A binder at this site must cover exposed nonpolar side chains while satisfying the arginines, aspartates and backbone groups that lie among them. The surface, made largely of loops and a helix, belongs to a Pseudomonadota protein annotated as twin-arginine translocation pathway signal, and the binder is a 65-residue minibinder. All structures and outcomes here are computed predictions, plausible but untested by experiment.

Target sequence: MNRRHFLGLALSTAAAPVLAKSPSERPRVLSLHHMHTDEKIAVTYRIGDRYQRAALGKLNHFFRDFRTDDVVAIDPQLFDILYDVKLRLGDPDATYQILSAYRSPRTNAMLRRTSRGVAKKSLHMTGQAVDVRFPDLSTRHLRDTAVALSRGGVGYYPRSNFVHLDTGTVRRWGA

Starting design: QEPMTHEELNKFYKNNFDLMFKVLDRLKSQEDRIAFIALIFSPKFTKQDFIDFLKKYGLMDLLNQ

Co-folded model of the target and the binder:
Amino acid sequence: MNRRHFLGLALSTAAAPVLAKSPSERPRVLSLHHMHTDEKIAVTYRIGDRYQRAALGKLNHFFRDFRTDDVVAIDPQLFDILYDVKLRLGDPDATYQILSAYRSPRTNAMLRRTSRGVAKKSLHMTGQAVDVRFPDLSTRHLRDTAVALSRGGVGYYPRSNFVHLDTGTVRRWGA
Amino acid sequence: QEPMTHEELNKFYKNNFDLMFKVLDRLKSQEDRIAFIALIFSPKFTKQDFIDFLKKYGLMDLLNQ
């Protein structure tokens, strides 16, 4: 009689809804809207510790240089940064607006003609960077969240209304 | 004028990349080069915008090269 509550429903099945996904089995979904191509995707790119090869392929295509259609393998850690920023914001279902990702050598050379400050070698050119925003979150708040994550470079571009995120060394810039 | 679809923009870029570099090389000020890049990479970019830019800057001769 005393152990009936202990041995009852709560031990076997009641824990399953509370533990429907352990952290090691939790699906990671990215929902993205490309502001130049107007493409929209939502893909489960990772389950627990395992990247999903087909989803990475779809993300690589989505993140291609929209000017040249050149596709490269995007650093999967970039997707983890994007996901972890959403977790820290408390909105894992939010849709990023993507402004720029992979930048082919021809595209980068063209941009360098506008300014001496455009790097000859950019992490956009190695599939390690993305320029993003949320329509309903200030760019300052997005920047602060990404900086607190300490998982790569964070560039703040308030007048252009985006944040640069990359998988390089932890650093920040912009006013 | 209707904005180009992505396929139309991509084809325009592929066909005109060398011309766009020639335009940038002829623009003397950083402000004009920034304006040109902002124009051609705008989602609302049209072929007429490109022609109008060339006319404004006296660069129509580049279309005959």

Trial 1 makes P43L in a binder loop, where proline rests against the target's H36. The variant ranks lower than the starting design, which remains the current lead. It cannot be placed reliably on the target, so no contacts explain the loss.

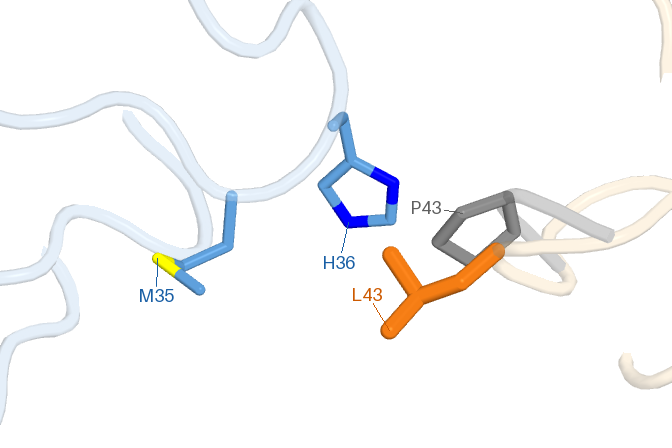
P43L near target M35 and H36, with the old side chain gray, the new one orange and target residues blue. Each close-up shows one of several predicted models, with close polar atoms joined by dashes; only those that persist from model to model count as bonds in the text.

Trial 2 combines Y13H in the binder's first helix with F41M in its second. Y13 lies against target R67, while F41 touches R67 and M110 and hydrogen-bonds through its backbone to H36. The pair is predicted to be very harmful. No dependable binding geometry emerges, and the two mutations' effects cannot be separated.

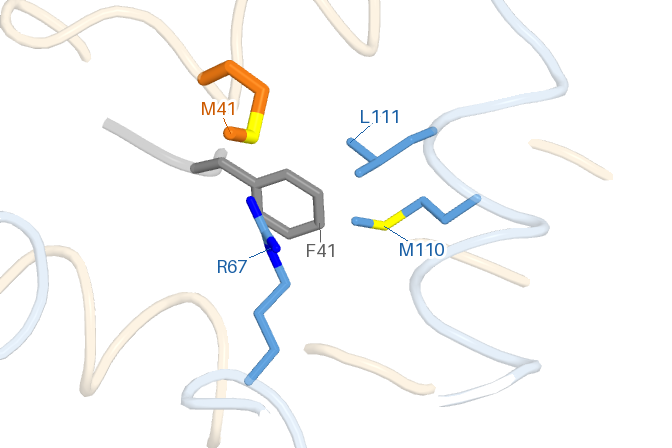
F41M beside target R67, M110 and L111.

Trial 3 pairs H6P with T46S. H6, early in the first helix, touches target T37 and F66 and hydrogen-bonds to R64 and D69; loop residue T46 has no lasting target contact. Predicted affinity increases greatly, and both mutations enter the current lead. P6 touches only T37, and S46 still has no steady partner. Binder N10 gains a hydrogen bond to the F66 backbone, Y13 gains one to R67, and K14 meets D69. The smaller proline may let the helix settle better against this target loop, although neither mutation is tested alone.

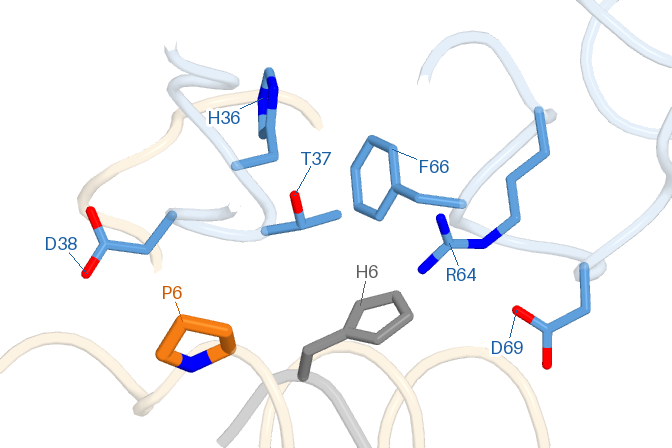
H6P among target T37, R64, F66 and D69.

Trial 4 introduces F17M in the first helix, where the ring contacts target R67, T68, R106 and M110. The mutation is computed to be favorable and is carried forward. Methionine retains T68, R106 and M110, suggesting that a flexible nonpolar chain fits between the target's loop and helix more comfortably than a rigid ring.

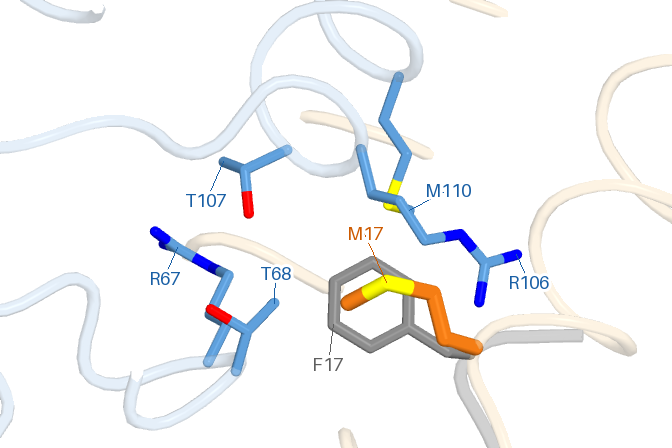
F17M with target R67, T68, R106 and M110.

Trial 5 tests Y13H alone, replacing a tyrosine that both leans on and hydrogen-bonds to target R67. It ranks far lower than the current lead. The bound arrangement is uncertain, but the shorter histidine may be unable to supply an interaction that this version of the binder depends on.

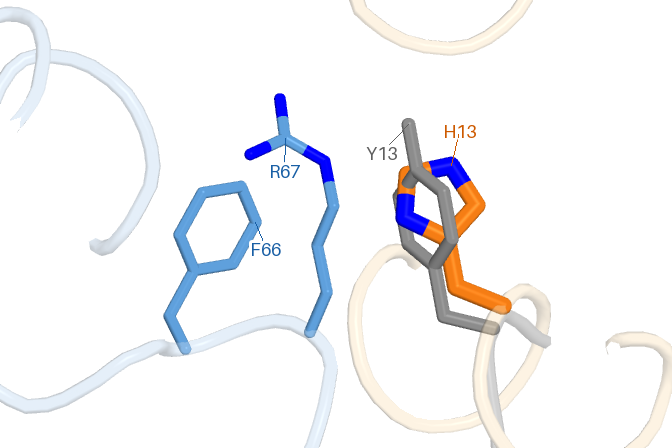
Y13H overlaid on the earlier design's pose, beside target F66 and R67.

Trial 6 makes F41A, removing a ring that now sits against target R67, T107 and L111. Predicted affinity decreases sharply. Alanine offers only a backbone hydrogen bond to H36. Binder P6 and L9 also lose their contacts with T37 and F66, and N10 touches D69 without its hydrogen bond. The ring probably acts as an anchor that helps position the first helix too.

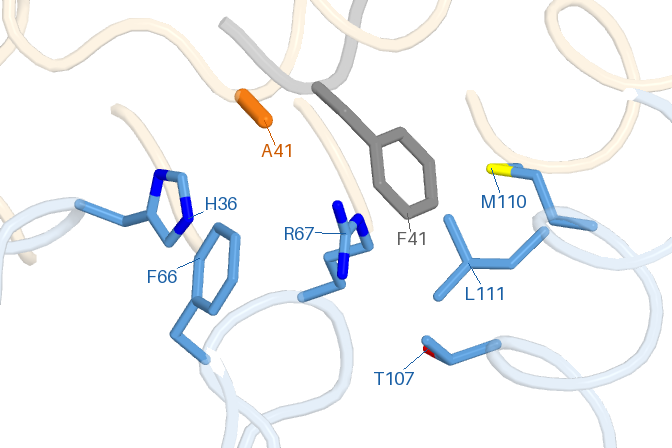
F41A with target H36, R67, T107 and L111.

Trial 7 places L24Q in the first helix, where leucine covers target M110 and R113. This is predicted to be harmful. Glutamine keeps both contacts and hydrogen-bonds to the M110 backbone, and binder I37 gains target L111. However, binder R33 loses its bond to the R113 backbone, and I34 leaves T114. The new bond may not repay these losses and the cost of taking an amide out of water.

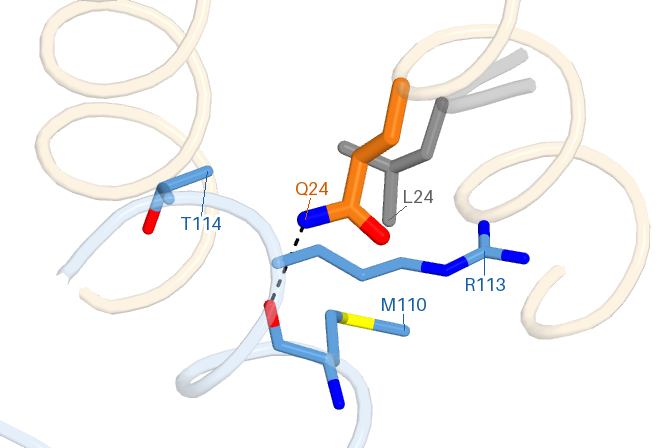
L24Q facing target M110, R113 and T114.

Trial 8 shortens a second-helix side chain with Q30N. The glutamine touches target T114 and hydrogen-bonds to its backbone. The mutation is predicted to be harmless but brings no gain, so Q30 stays. Asparagine only grazes R113 and T114, which suggests that the original bond contributes little, as is common when water can substitute.

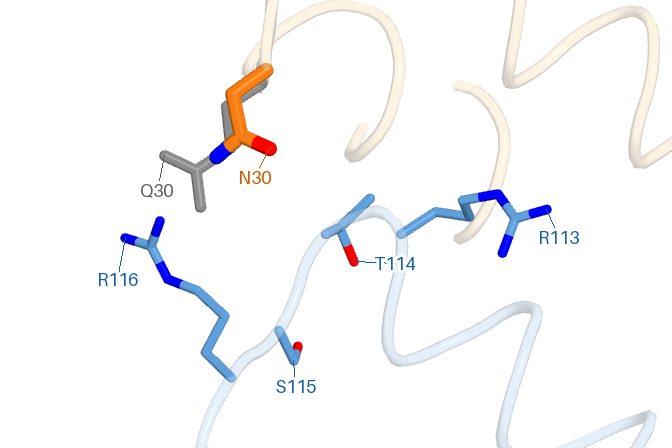
Q30N near target R113, T114 and S115.

Trial 9 makes L24W at the leucine lying over target M110 and R113. The result is computed to be strongly unfavorable. No clear placement is found; the indole may be too bulky here. Together with L24Q, this points to a preference for a nonpolar side chain of moderate size.

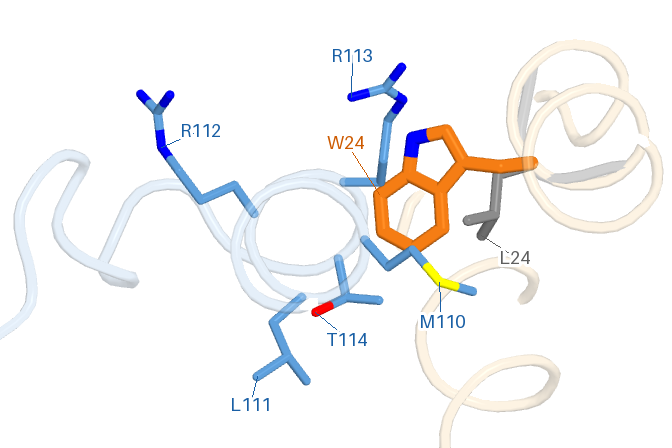
L24W superimposed on the earlier design's pose, with target M110, R113 and T114.

Trial 10 joins D25L with F41W. D25, in the first helix, forms a salt bridge with target R113, and F41 contacts R67, T107 and L111. The variant ranks far lower. The binder shifts: W41 meets target A73, I74, D75 and Q128 and hydrogen-bonds to the T126 backbone, while L25 just brushes M125. Binder L9, Y13 and F21 lose interactions at the original site. The missing charge pair, the larger ring or both could be responsible.

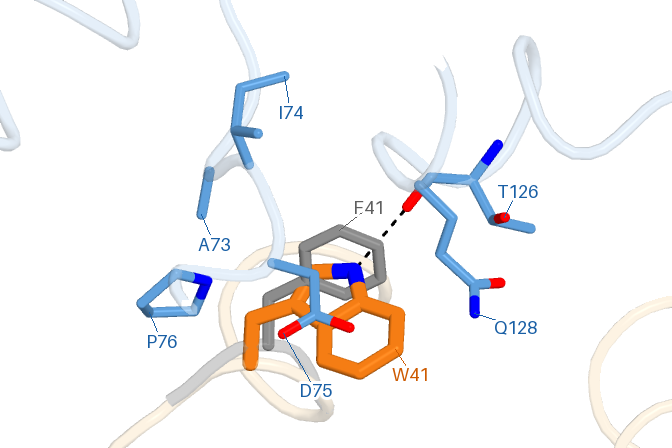
F41W with the old binder laid onto the new pose, near target A73, I74, D75, T126 and Q128.

Trial 11 combines N10D with the reversion M17F. N10 hydrogen-bonds to target D69 and the F66 backbone, and M17 touches T68, R106 and M110. Predicted affinity decreases steeply, and the model finds no convincing complex. Aspartate lacks the amide's hydrogen-bond donor and would likely repel D69, but phenylalanine is already the poorer choice in trial 4, so both may contribute.

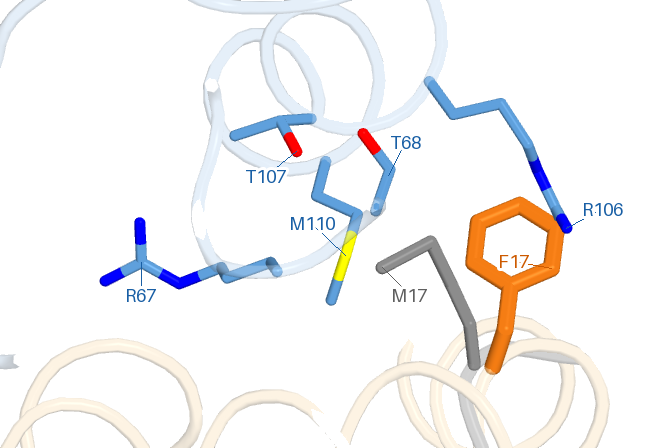
M17F overlaid on the earlier design's pose, among target T68, R106 and M110.

Trial 12 applies P43L to the current lead, whose proline still touches target H36. Here the mutation is predicted to be helpful, and it is kept. Leucine holds H36 and reaches the nonpolar M35 and L99. The contrast with trial 1 suggests that the intervening mutations seat the binder so that leucine can use this patch.

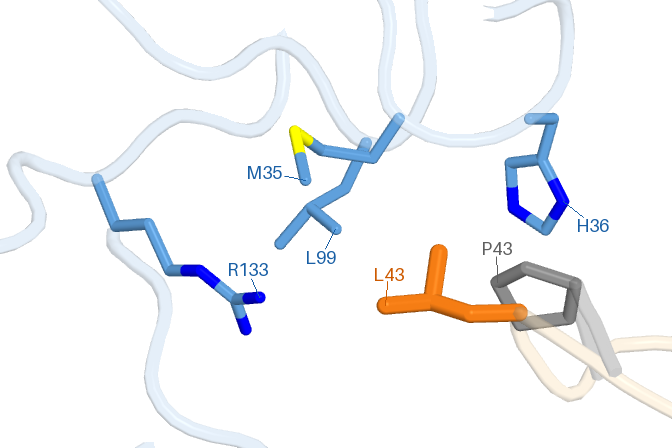
P43L with target M35, H36, L99 and R133.

Trial 13 couples Y13H with I34D. Y13 contacts and hydrogen-bonds to target R67, while I34, in the second helix, rests on T114. The pair ranks higher and becomes the current lead. H13 lies against F66 and R67 without the hydrogen bond, and D34 bonds to T114 and to both the side chain and backbone of S115. Binder K14 gains T68 and Q30 moves to R113 and S115, while F21 loses R113 and L24 loses M110. A carboxylate suits this hydroxyl-bearing loop and may offset the cost of Y13H seen in trial 5. However, I34D is never tested alone, and L43 is now present too.

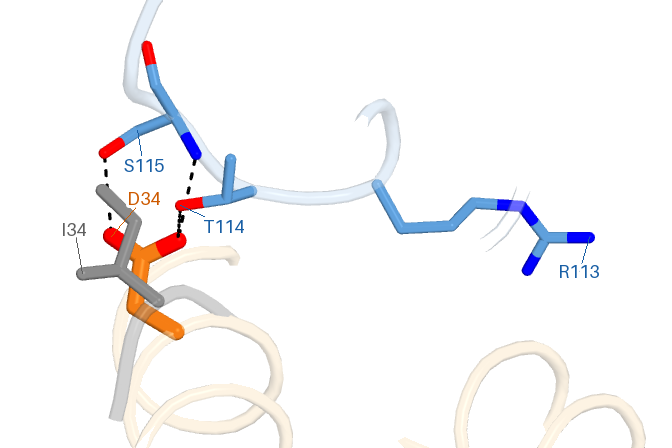
I34D beside target R113, T114 and S115.

Trial 14 makes N10F, replacing the first-helix amide that bonds to target D69 and the F66 backbone. The mutation is computed to be highly unfavorable. The binder has no well-defined position, plausibly because a bulky ring can make neither hydrogen bond.

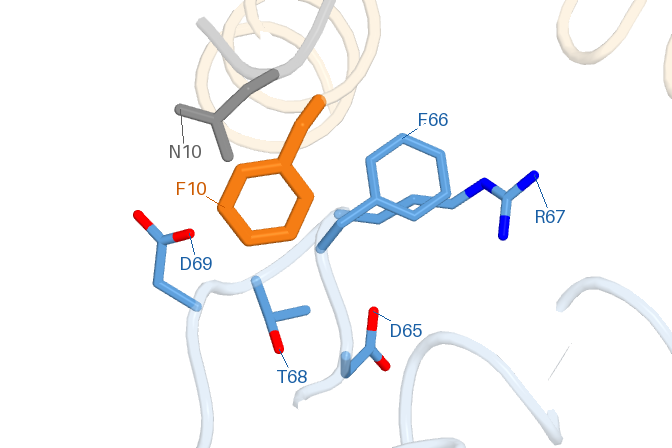
N10F laid onto the earlier design's pose, near target F66, R67 and D69.

Trial 15 introduces D18E at the first-helix aspartate that forms a salt bridge with target R106. A large decrease in predicted affinity follows. Without a trustworthy structure the cause is unclear, but since the charge is unchanged, side-chain length probably matters.

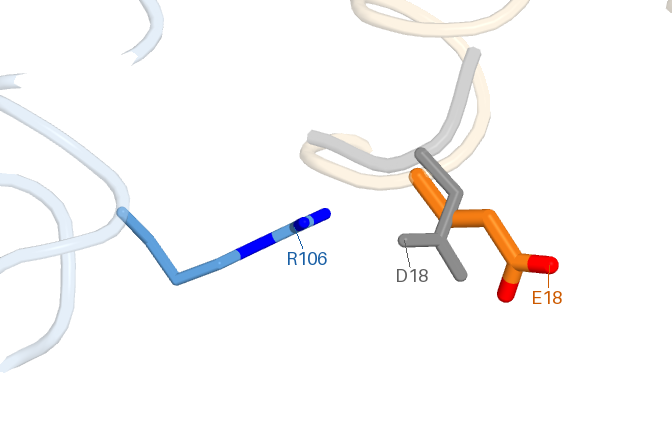
D18E beside target R106.

Trial 16 pairs N10S with the reversion L43P. N10 bonds to target D69 and the F66 backbone, and L43 covers M35, H36 and L99. This design ranks far lower. Serine scarcely reaches F66, R67 and D69, and proline has no stable contact. Both losses could matter, and their shares are unknown.

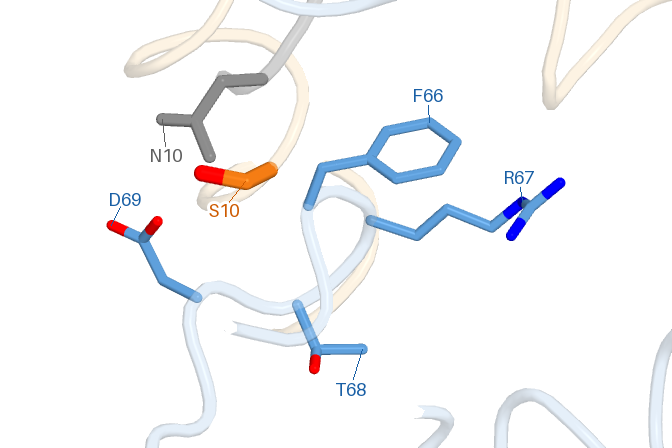
N10S with target F66, R67, T68 and D69.

The best design is the one from trial 13, carrying H6P, Y13H, F17M, I34D, P43L and T46S. It ranks far higher than the start, and its interface is modelled with confidence.

Final design: QEPMTPEELNKFHKNNMDLMFKVLDRLKSQEDRDAFIALIFSLKFSKQDFIDFLKKYGLMDLLNQ

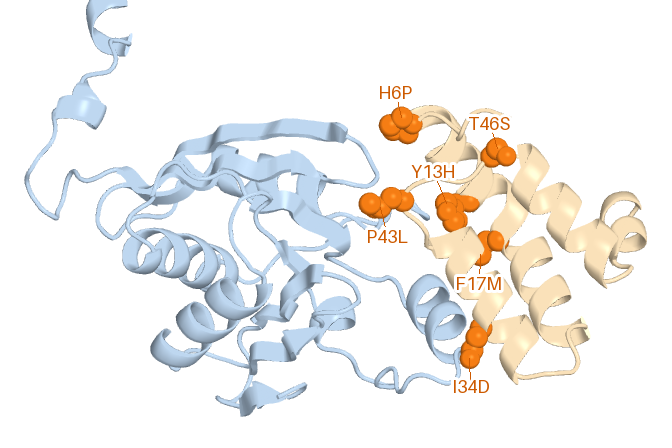
The final complex, with the target pale blue, the binder pale orange and side chains that differ from the start as orange spheres.

The predictions favor a nonpolar center around target M110, with side chains of carefully matched size. On the binder, that means phenylalanine at 41, methionine at 17 and leucine at 24, alongside M20, F21, I37 and I40, which are not varied. Leucine at 43 extends the coverage to target M35 and L99, though it helps only in the later background.

Around that center, the predictions favor specific polar partners: binder N10 for target D69 and the F66 backbone, and binder D18 for R106. Binder D25 facing R113, D34 facing T114 and S115, and P6 on T37 also belong to the preferred arrangement, with evidence only from paired mutations. Position 13 keeps an aromatic ring against R67, with histidine succeeding only alongside D34 and L43, while position 30 tolerates a shorter amide. The changes to avoid, on these predictions, are removing the ring at 41, placing a polar or very large residue at 24, replacing the amide at 10 and lengthening the acid at 18.